Researcher: The surface in question belongs to a DUF4286 domain-containing protein: a face of beta strands, bordered by loops and part of a helix. The binder meant to cover it is a nanobody.

The target sequence is: MILYNVTVNVESGVLEDWLNWMKSHHIPEIMSTGCFEEYKILRLINEDPEAQGQTFAVQYYAKSMGLVNDYLQNHAPAIAQKHIQRYMNRCVSFRTVLEEI

The starting nanobody is: DVQLVESGGGLVQPGGSLRLSCAASGFTSRFPVMGWFRQAPGKEREFIGAIILRINIIWYAYSEKGRFTISRDNSKNTLYLQMNSLRPEDTAVYYCAAGVFGSVFASDWDYWGQGTLVTVSS

Predicted starting complex, target first:
């Protein structure tokens, strides 16, 4: 399995809206592309005491790197832009791709 | 208007160390991700590492394991790259980047510095 991992820091003021929108709209849209088999949302519980907001890992599992590449080339620009437009710099993320070994 | 200025490059012997700096100006808390890339002659820009500034989480390229360290000065809007055990293959132009999100792909980053040349040679 290939793991498409998005680490997201969310400002406290938008946290409730972000969780609702992720579960009701954004994650369903990503899953509907057919590129991923499952997803998980994990909360980072051992954060730096000076960290602002809350941090999550949103993880999408694909059967192959080819499926992740298909998502990144053909779907991600439009889908990710919706998240950027909705939250601007109130959310910040870093994307990584990992392989199960 | 965001500007990124790298400094600290130069000629260094194999096995030596350098510390690169990236000074950000016009920079506010609007750009929560900063990172380092490098470009050797004839190659694509290569990801070195990045930091989410608000939570101090750092990613490093696997190939740079243990030799390079990213740090910052919170009060001075300055990002650092400490490079140890340098090898001739580390010769490249080193770039600082900033954006509203980051990834290992150079095309996802919004702002770039001019670069600073690092030459590792006897």
């Amino acid at each position: 399995m290939i793991l498409y991992n998005v680490t997201v820091n969310v400002e406290s003021g938008v946290l409730e809206d972000w969780l609702n929108w992720m579960k009701s709209h954004h994650i369903p849209e990503i899953m509907s592309t057919g590129c991923f088999e499952e997803y998980k949302i994990l909360r980072l519980i051992n954060e730096d005491p000076e960290a602002q907001g809350q941090t999550f890992a949103v993880q999408y599992y694909a059967k192959s790197m080819g499926l992740v590449n298909d998502y990144l080339q053909n779907h991600a620009p439009a889908i990710a832009q919706k998240h950027i437009q909705r939250y601007m710099n109130r959310c910040v993320s870093f994307r990584t791709v990992l392989e199960e070994i | 208007d965001v500007q990124l200025v790298e400094s600290g490059g130069g000629l260094v012997q194999p096995g030596g160390s350098l510390r690169l700096s990236c000074a950000a100006s016009g920079f506010t808390s609007r750009f929560p991700v900063m990172g380092w890339f490098r470009q050797a002659p004839g190659k694509e820009r290569e990801f070195i590492g990045a930091i989410i500034l608000r939570i101090n989480i750092i990613w490093y390229a696997y190939s740079e394991k243990g030799r390079f360290t990213i740090s910052r000065d919170n009060s001075k809007n300055t990002l650092y790259l400490q490079m140890n055990s340098l090898r001739p293959e580390d010769t490249a132009v080193y770039y600082c980047a900033a954006g509203v999100f980051g990834s290992v792909f150079a095309s996802d980053w919004d702002y770039w510095g001019q670069g600073t040349l690092v030459t590792v040679s006897s």

Modeller: The structures and outcomes we discuss all come from computation, so they are plausible predictions that no measurement has confirmed. Each variant is compared with the baseline, the best design up to that point.

Researcher: What does Phe101Gln, in the nanobody's CDR3, do?

Modeller: It is predicted to bind more tightly, and becomes the baseline. The starting design cannot be placed reliably on the target, whereas this variant can, with Gln101 resting against Ile84 on the target's helix. A flexible, polar side chain may suit that spot better than a rigid ring, though there are no earlier contacts to compare.

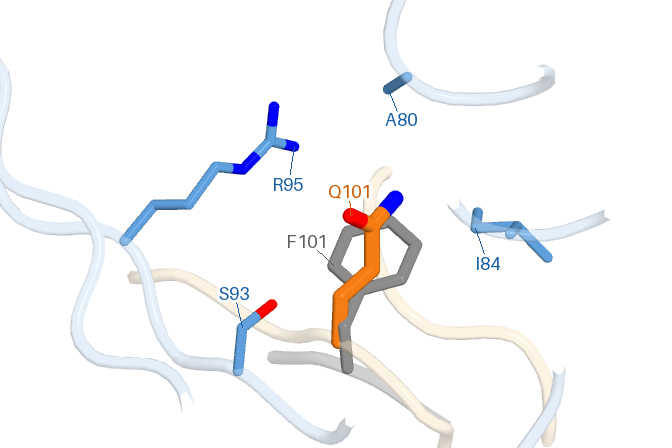
Phe101Gln, with the old side chain in gray, the new one in orange, and target Ala80, Ile84, Ser93 and Arg95 in blue. These views use one predicted model apiece and draw its polar contacts as dashes; the description keeps to bonds found in a majority of the models.

Researcher: And Arg30Gly with Phe31Gly, in CDR1?

Modeller: The pair is predicted to bind better, and both mutations are carried forward. Arg30 only grazes target Asn89, and Gly30 has no lasting contact; position 31 brushes target Val92 either way. Shedding bulky side chains that contribute little may help the loop settle, but neither mutation can be credited alone.

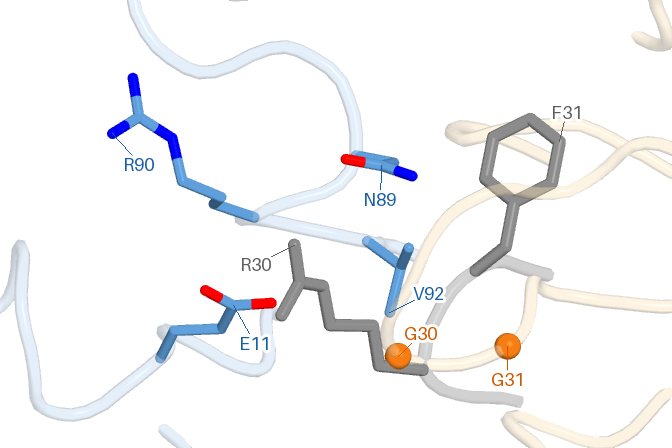
Arg30Gly and Phe31Gly beside target Glu11, Asn89, Arg90 and Val92.

Researcher: How about Ser29Asp in CDR1 with Asp108Phe in CDR3?

Modeller: Predicted binding is about the same, so the baseline stays. Position 29 remains marginal. Asp108 gives up its salt bridge with target Arg95, while Phe108 lies against target Leu72, Ala76 and Arg95. Elsewhere, binder Val33 and Val104 gain contacts as Ile52 and Val100 lose some, so the gains and losses may cancel.

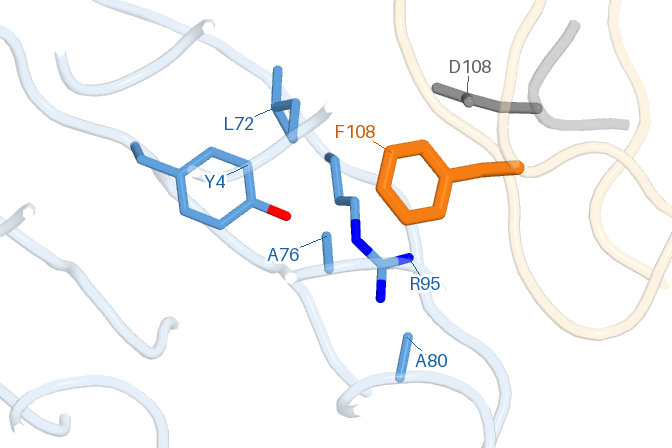
Asp108Phe with target Leu72, Ala76 and Arg95 among its neighbours.

Researcher: What happens with Ala50Val and Arg54Asn, both in CDR2?

Modeller: That variant is predicted to bind far more weakly. In the baseline, Ala50 sits against target Phe94. Arg54 lies along target Asn9 and Val92, and hydrogen-bonds to Asn9 and the target backbone at Gln52, Asn89 and Arg90. The variant has no dependable placement. Valine may crowd the ring, or asparagine may be too short to sustain that network.

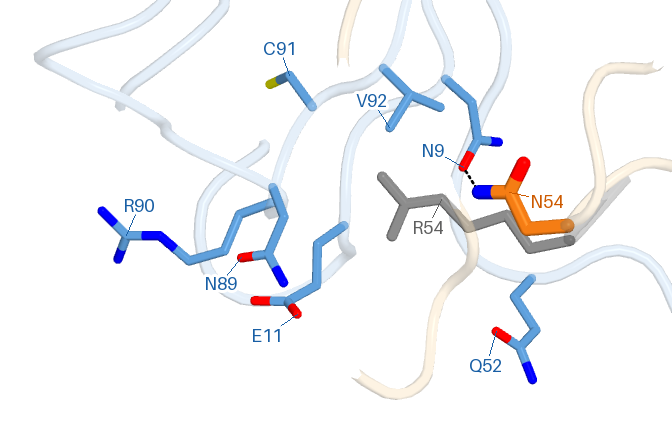
Arg54Asn amid target Asn9, Glu11, Gln52, Asn89, Arg90 and Val92.

Researcher: Take Ile57Met in CDR2 and Trp109Tyr in CDR3.

Modeller: Together they leave predicted binding essentially unchanged. Ile57 skims target Leu44 and Thr55, while Met57 skims Thr7 and Leu44. Tyr109 only just reaches target Phe94, where tryptophan packs properly, but retaining an aromatic ring may be enough here.

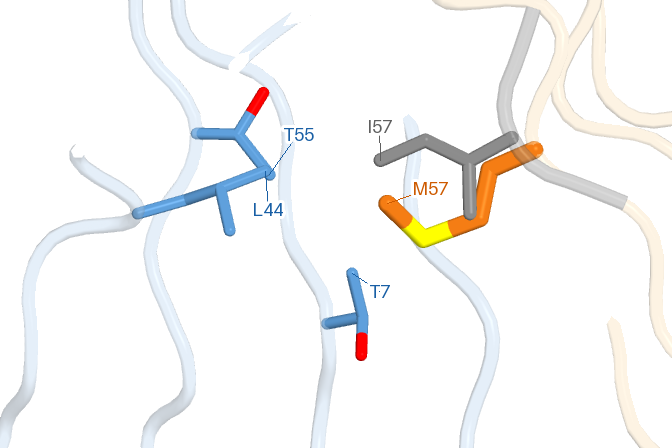
Ile57Met near target Thr7, Leu44 and Thr55.

Researcher: What about Val33His in CDR1 with Gly102Met in CDR3?

Modeller: It is predicted to bind much worse, and no longer docks convincingly. Gly102 normally makes backbone hydrogen bonds with the target strand at Ser93 and Arg95, and Val33 lightly touches target Val92, Ser93 and Phe94. Such a close approach probably leaves little room for larger side chains, though either mutation could be responsible.

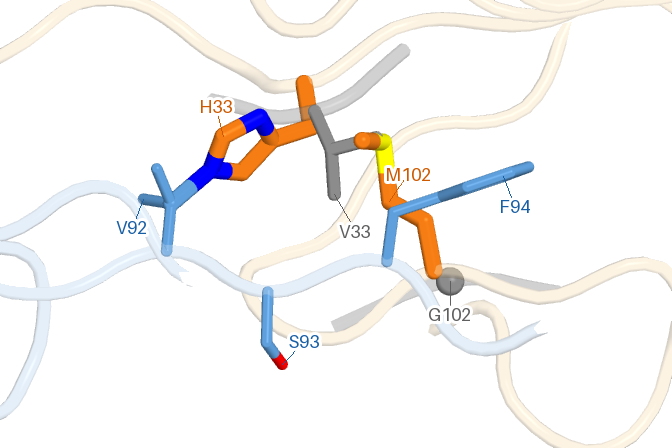
Gly102Met and Val33His by target Val92, Ser93 and Phe94.

Researcher: And Ala50Ile in CDR2 with Ser103Tyr in CDR3?

Modeller: This one is predicted to bind far more weakly. Ala50 and Ser103 nestle against target Phe94 and Arg95 respectively, and with both enlarged, no trustworthy complex emerges. Crowding is a reasonable inference, but the two effects cannot be separated.

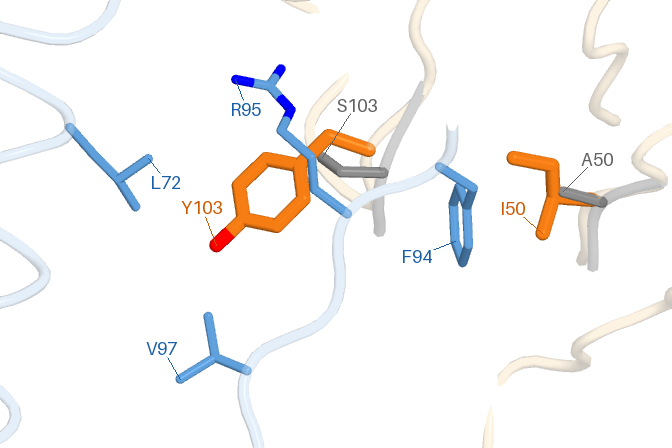
Ser103Tyr and Ala50Ile with target Leu72, Phe94, Arg95 and Val97.

Researcher: How does Ile52Leu in CDR2 fare alongside Val104Trp in CDR3?

Modeller: The variant is predicted to bind about as well as the baseline. Position 52 shifts its packing from target Ser93 and Phe94 to Val92, and binder Ile55 loses touch with target Asn9. Val104 hardly meets target Phe94 and Arg95, whereas tryptophan spreads over Arg95, Thr96 and Val97.

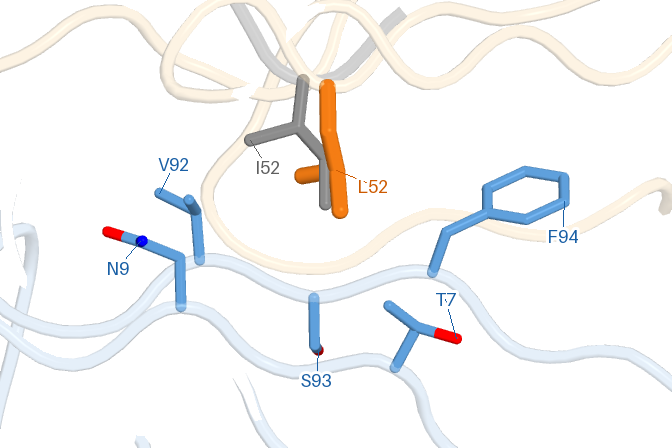
Ile52Leu facing target Thr7, Asn9, Val92, Ser93 and Phe94.

Researcher: And Val104Trp by itself?

Modeller: Predicted binding again holds level. Tryptophan covers the same target stretch, Arg95 to Val97, so the added contact brings no evident benefit. This also suggests that leucine, similar to isoleucine in size and hydrophobicity, is tolerated at binder position 52.

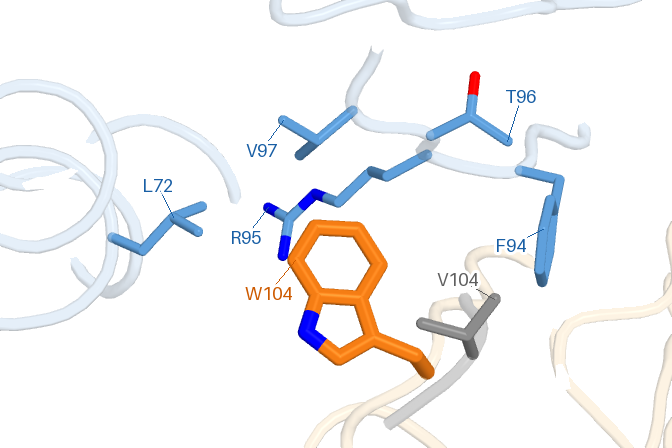
Val104Trp alongside target Leu72, Phe94, Arg95, Thr96 and Val97.

Researcher: What does Trp109Val do in CDR3?

Modeller: With that mutation the nanobody is predicted to bind more weakly. Trp109 leans on target Phe94, while valine keeps no stable contact. Binder Thr28 also loses its hydrogen bond to target Asn89, and Val100 its packing with target Val92. New contacts from binder Val104 apparently do not compensate. Given the earlier tyrosine variant, position 109 seems to prefer an aromatic ring.

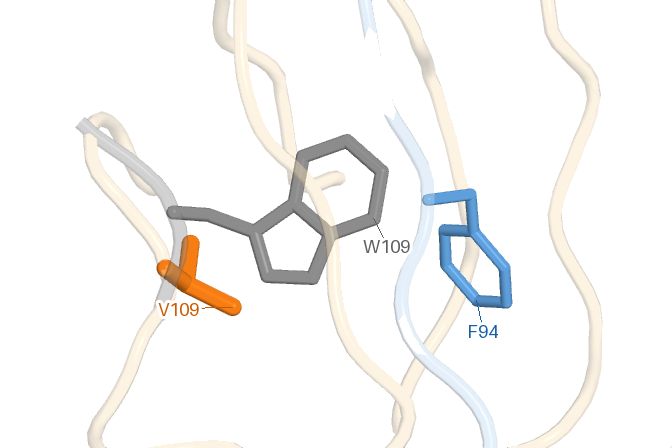
Trp109Val and target Phe94.

Researcher: What about Thr28Ile, in CDR1?

Modeller: It is predicted to bind much as the baseline does. Isoleucine has no hydroxyl, and Thr28's hydrogen bond to target Asn89 disappears with nothing in its place. That bond appears dispensable, perhaps because water can satisfy the asparagine just as well.

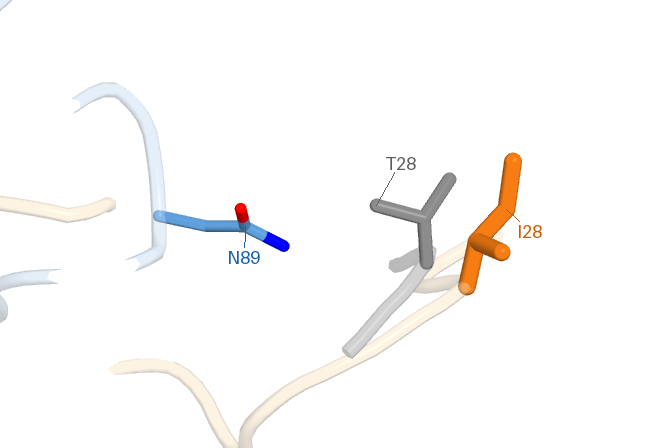
Thr28Ile and target Asn89.

Researcher: And Gly30Ser in CDR1 with Val104Leu in CDR3?

Modeller: There is no appreciable change in predicted binding. Ser30 adds a hydrogen bond to target Glu11 where glycine has no regular partner, and Leu104, like valine, merely brushes target Phe94 and Arg95. The new bond may only repay the cost of displacing water.

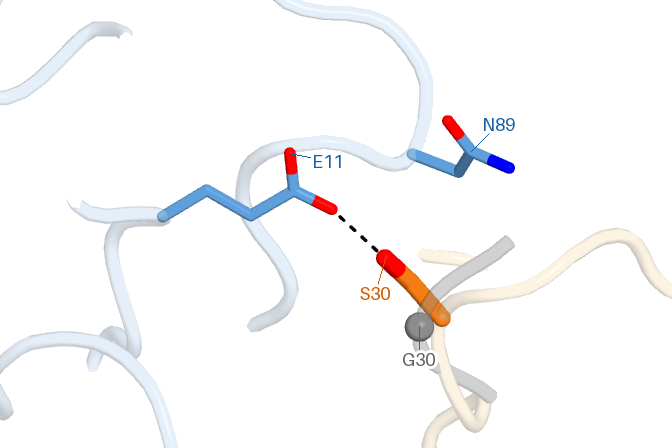
Gly30Ser near target Glu11 and Asn89.

Researcher: Suppose Arg54Asn in CDR2 comes with Val100Leu in CDR3.

Modeller: Then the nanobody is predicted to bind far worse. Asn54 keeps only the backbone bond to target Gln52, losing arginine's contacts with Asn9, Asn89, Arg90 and Val92. Leu100 retains the backbone bond to target Ser93, but its packing moves from target Ile84, Asn89 and Val92 to Met88 and Asn89. Both variants containing Arg54Asn fare badly, which points toward the arginine without isolating it.

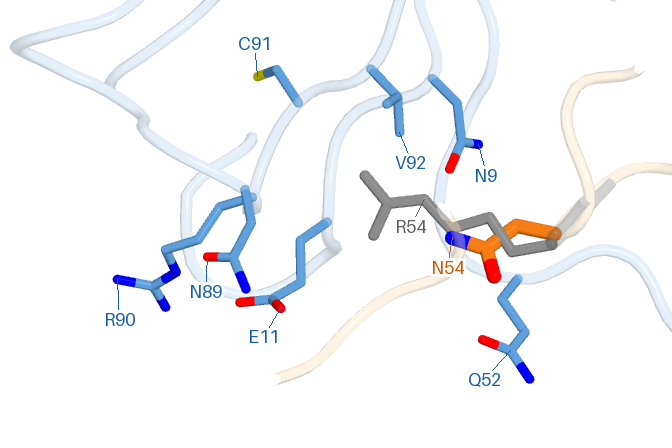
Arg54Asn with target Asn9, Glu11, Gln52 and the stretch from Asn89 to Val92.

Researcher: How about Ser103Gly and Trp109Gln, both in CDR3?

Modeller: That combination is predicted to bind much more weakly, and its position on the target becomes uncertain. It removes the serine that meets target Arg95 and the ring that meets target Phe94. This fits an aromatic preference at 109, although glycine might also loosen the loop.

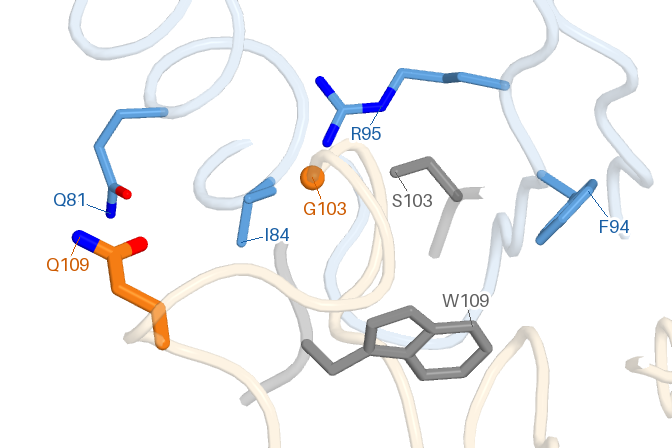
Ser103Gly and Trp109Gln, laid onto the earlier design's pose, with target Gln81, Ile84, Phe94 and Arg95.

Researcher: What comes of Ile57Met in CDR2 with Phe105Leu in CDR3?

Modeller: This variant is predicted to bind more tightly, and both mutations join the baseline. Met57 again trades a glancing touch on target Thr55 for one on Thr7, staying near Leu44. Position 105 has no persistent target contact before or after. The contacts do not explain the gain, and since Ile57Met previously has a different partner, neither mutation is isolated.

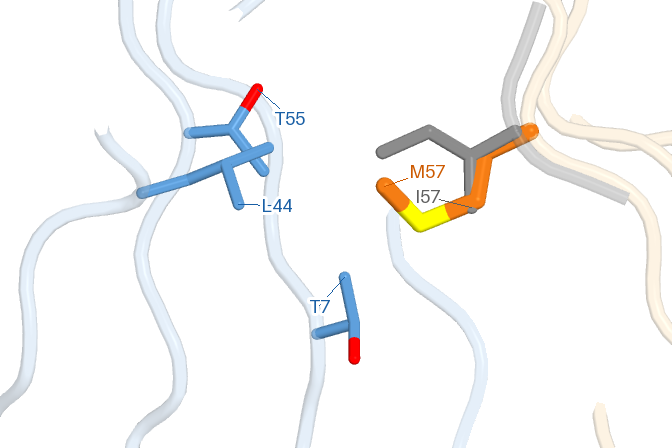
Ile57Met beside target Thr7, Leu44 and Thr55.

Researcher: And Ile52Val in CDR2 with Ser103Arg in CDR3?

Modeller: It is predicted to bind far worse than the new baseline, with no reliable docking. Ile52 normally presses on target Ser93, while Ser103 lightly touches target Phe94 and Arg95. Arginine would bring bulk and positive charge next to Arg95, and valine would shorten the reach at 52; either could contribute.

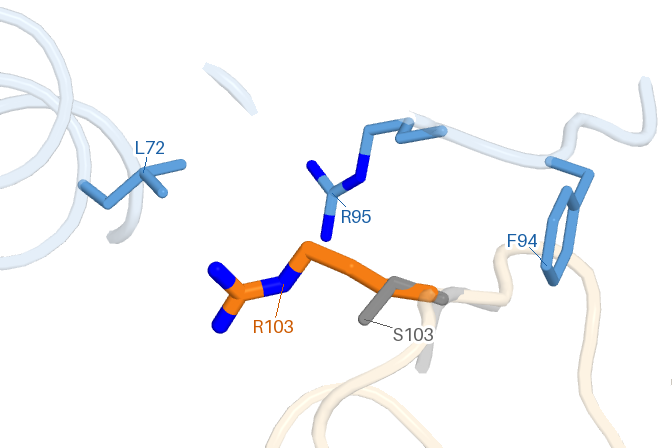
Ser103Arg with target Leu72, Phe94 and Arg95.

Researcher: What about Ile52Ser and Trp59Leu, both in CDR2?

Modeller: The pair is predicted to bind much more weakly. Ser52 loses the packing with target Ser93 and only grazes Val92. Trp59 spans target Thr7 and Phe94, while leucine reaches just Phe94. Binder Arg54 loses a salt bridge with target Glu11, and Ile55 its contact with target Ala51, although Arg54 and Val33 gain other contacts. Reduced hydrophobic cover over the strands is a plausible cause.

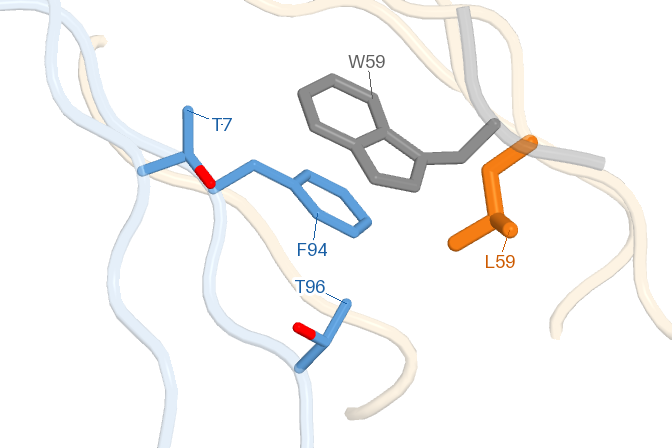
Trp59Leu against target Thr7, Phe94 and Thr96.

Researcher: Which design ranks best overall?

Modeller: The one carrying Arg30Gly, Phe31Gly, Ile57Met, Phe101Gln and Phe105Leu. It is predicted to bind far better than the start, with moderate confidence in the modelled interface.

Its sequence is: DVQLVESGGGLVQPGGSLRLSCAASGFTSGGPVMGWFRQAPGKEREFIGAIILRINMIWYAYSEKGRFTISRDNSKNTLYLQMNSLRPEDTAVYYCAAGVQGSVLASDWDYWGQGTLVTVSS

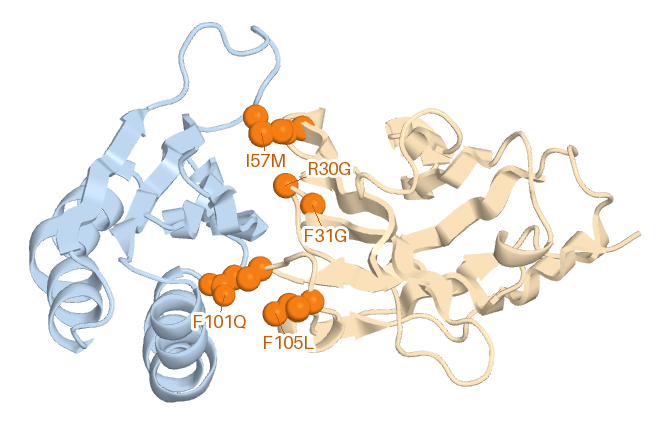
The whole final complex, with the target in pale blue, the binder in pale orange, and side chains that differ from the start as orange spheres.

Researcher: So what does this target want from a binder?

Modeller: The predictions favor a close fit along the target strand from Val92 to Arg95. Target Phe94 is surrounded by the binder's Val33, framework Phe47, Ala50, Trp59 and Trp109, with the clearest single-mutation evidence supporting a large aromatic residue at 109. Binder Val100 and Gly102 pair with the strand's backbone, and a hydrophobic side chain the size of isoleucine or leucine suits position 52.

Around that core, they favor glutamine over phenylalanine at binder position 101, beside target Ile84, and probably a long arginine at 54, reaching target Asn9, Glu11 and the backbone of Asn89 and Arg90. Small residues do well at binder positions 30 and 31. Thr28's hydrogen bond and Asp108's salt bridge appear replaceable, and extra packing at 104 brings no predicted gain.

The predictions argue against losing the ring at binder position 109. More tentatively, because the evidence comes from paired mutations, they argue against adding bulk at 33, 50, 102 or 103, and against shrinking 52, 54 or 59.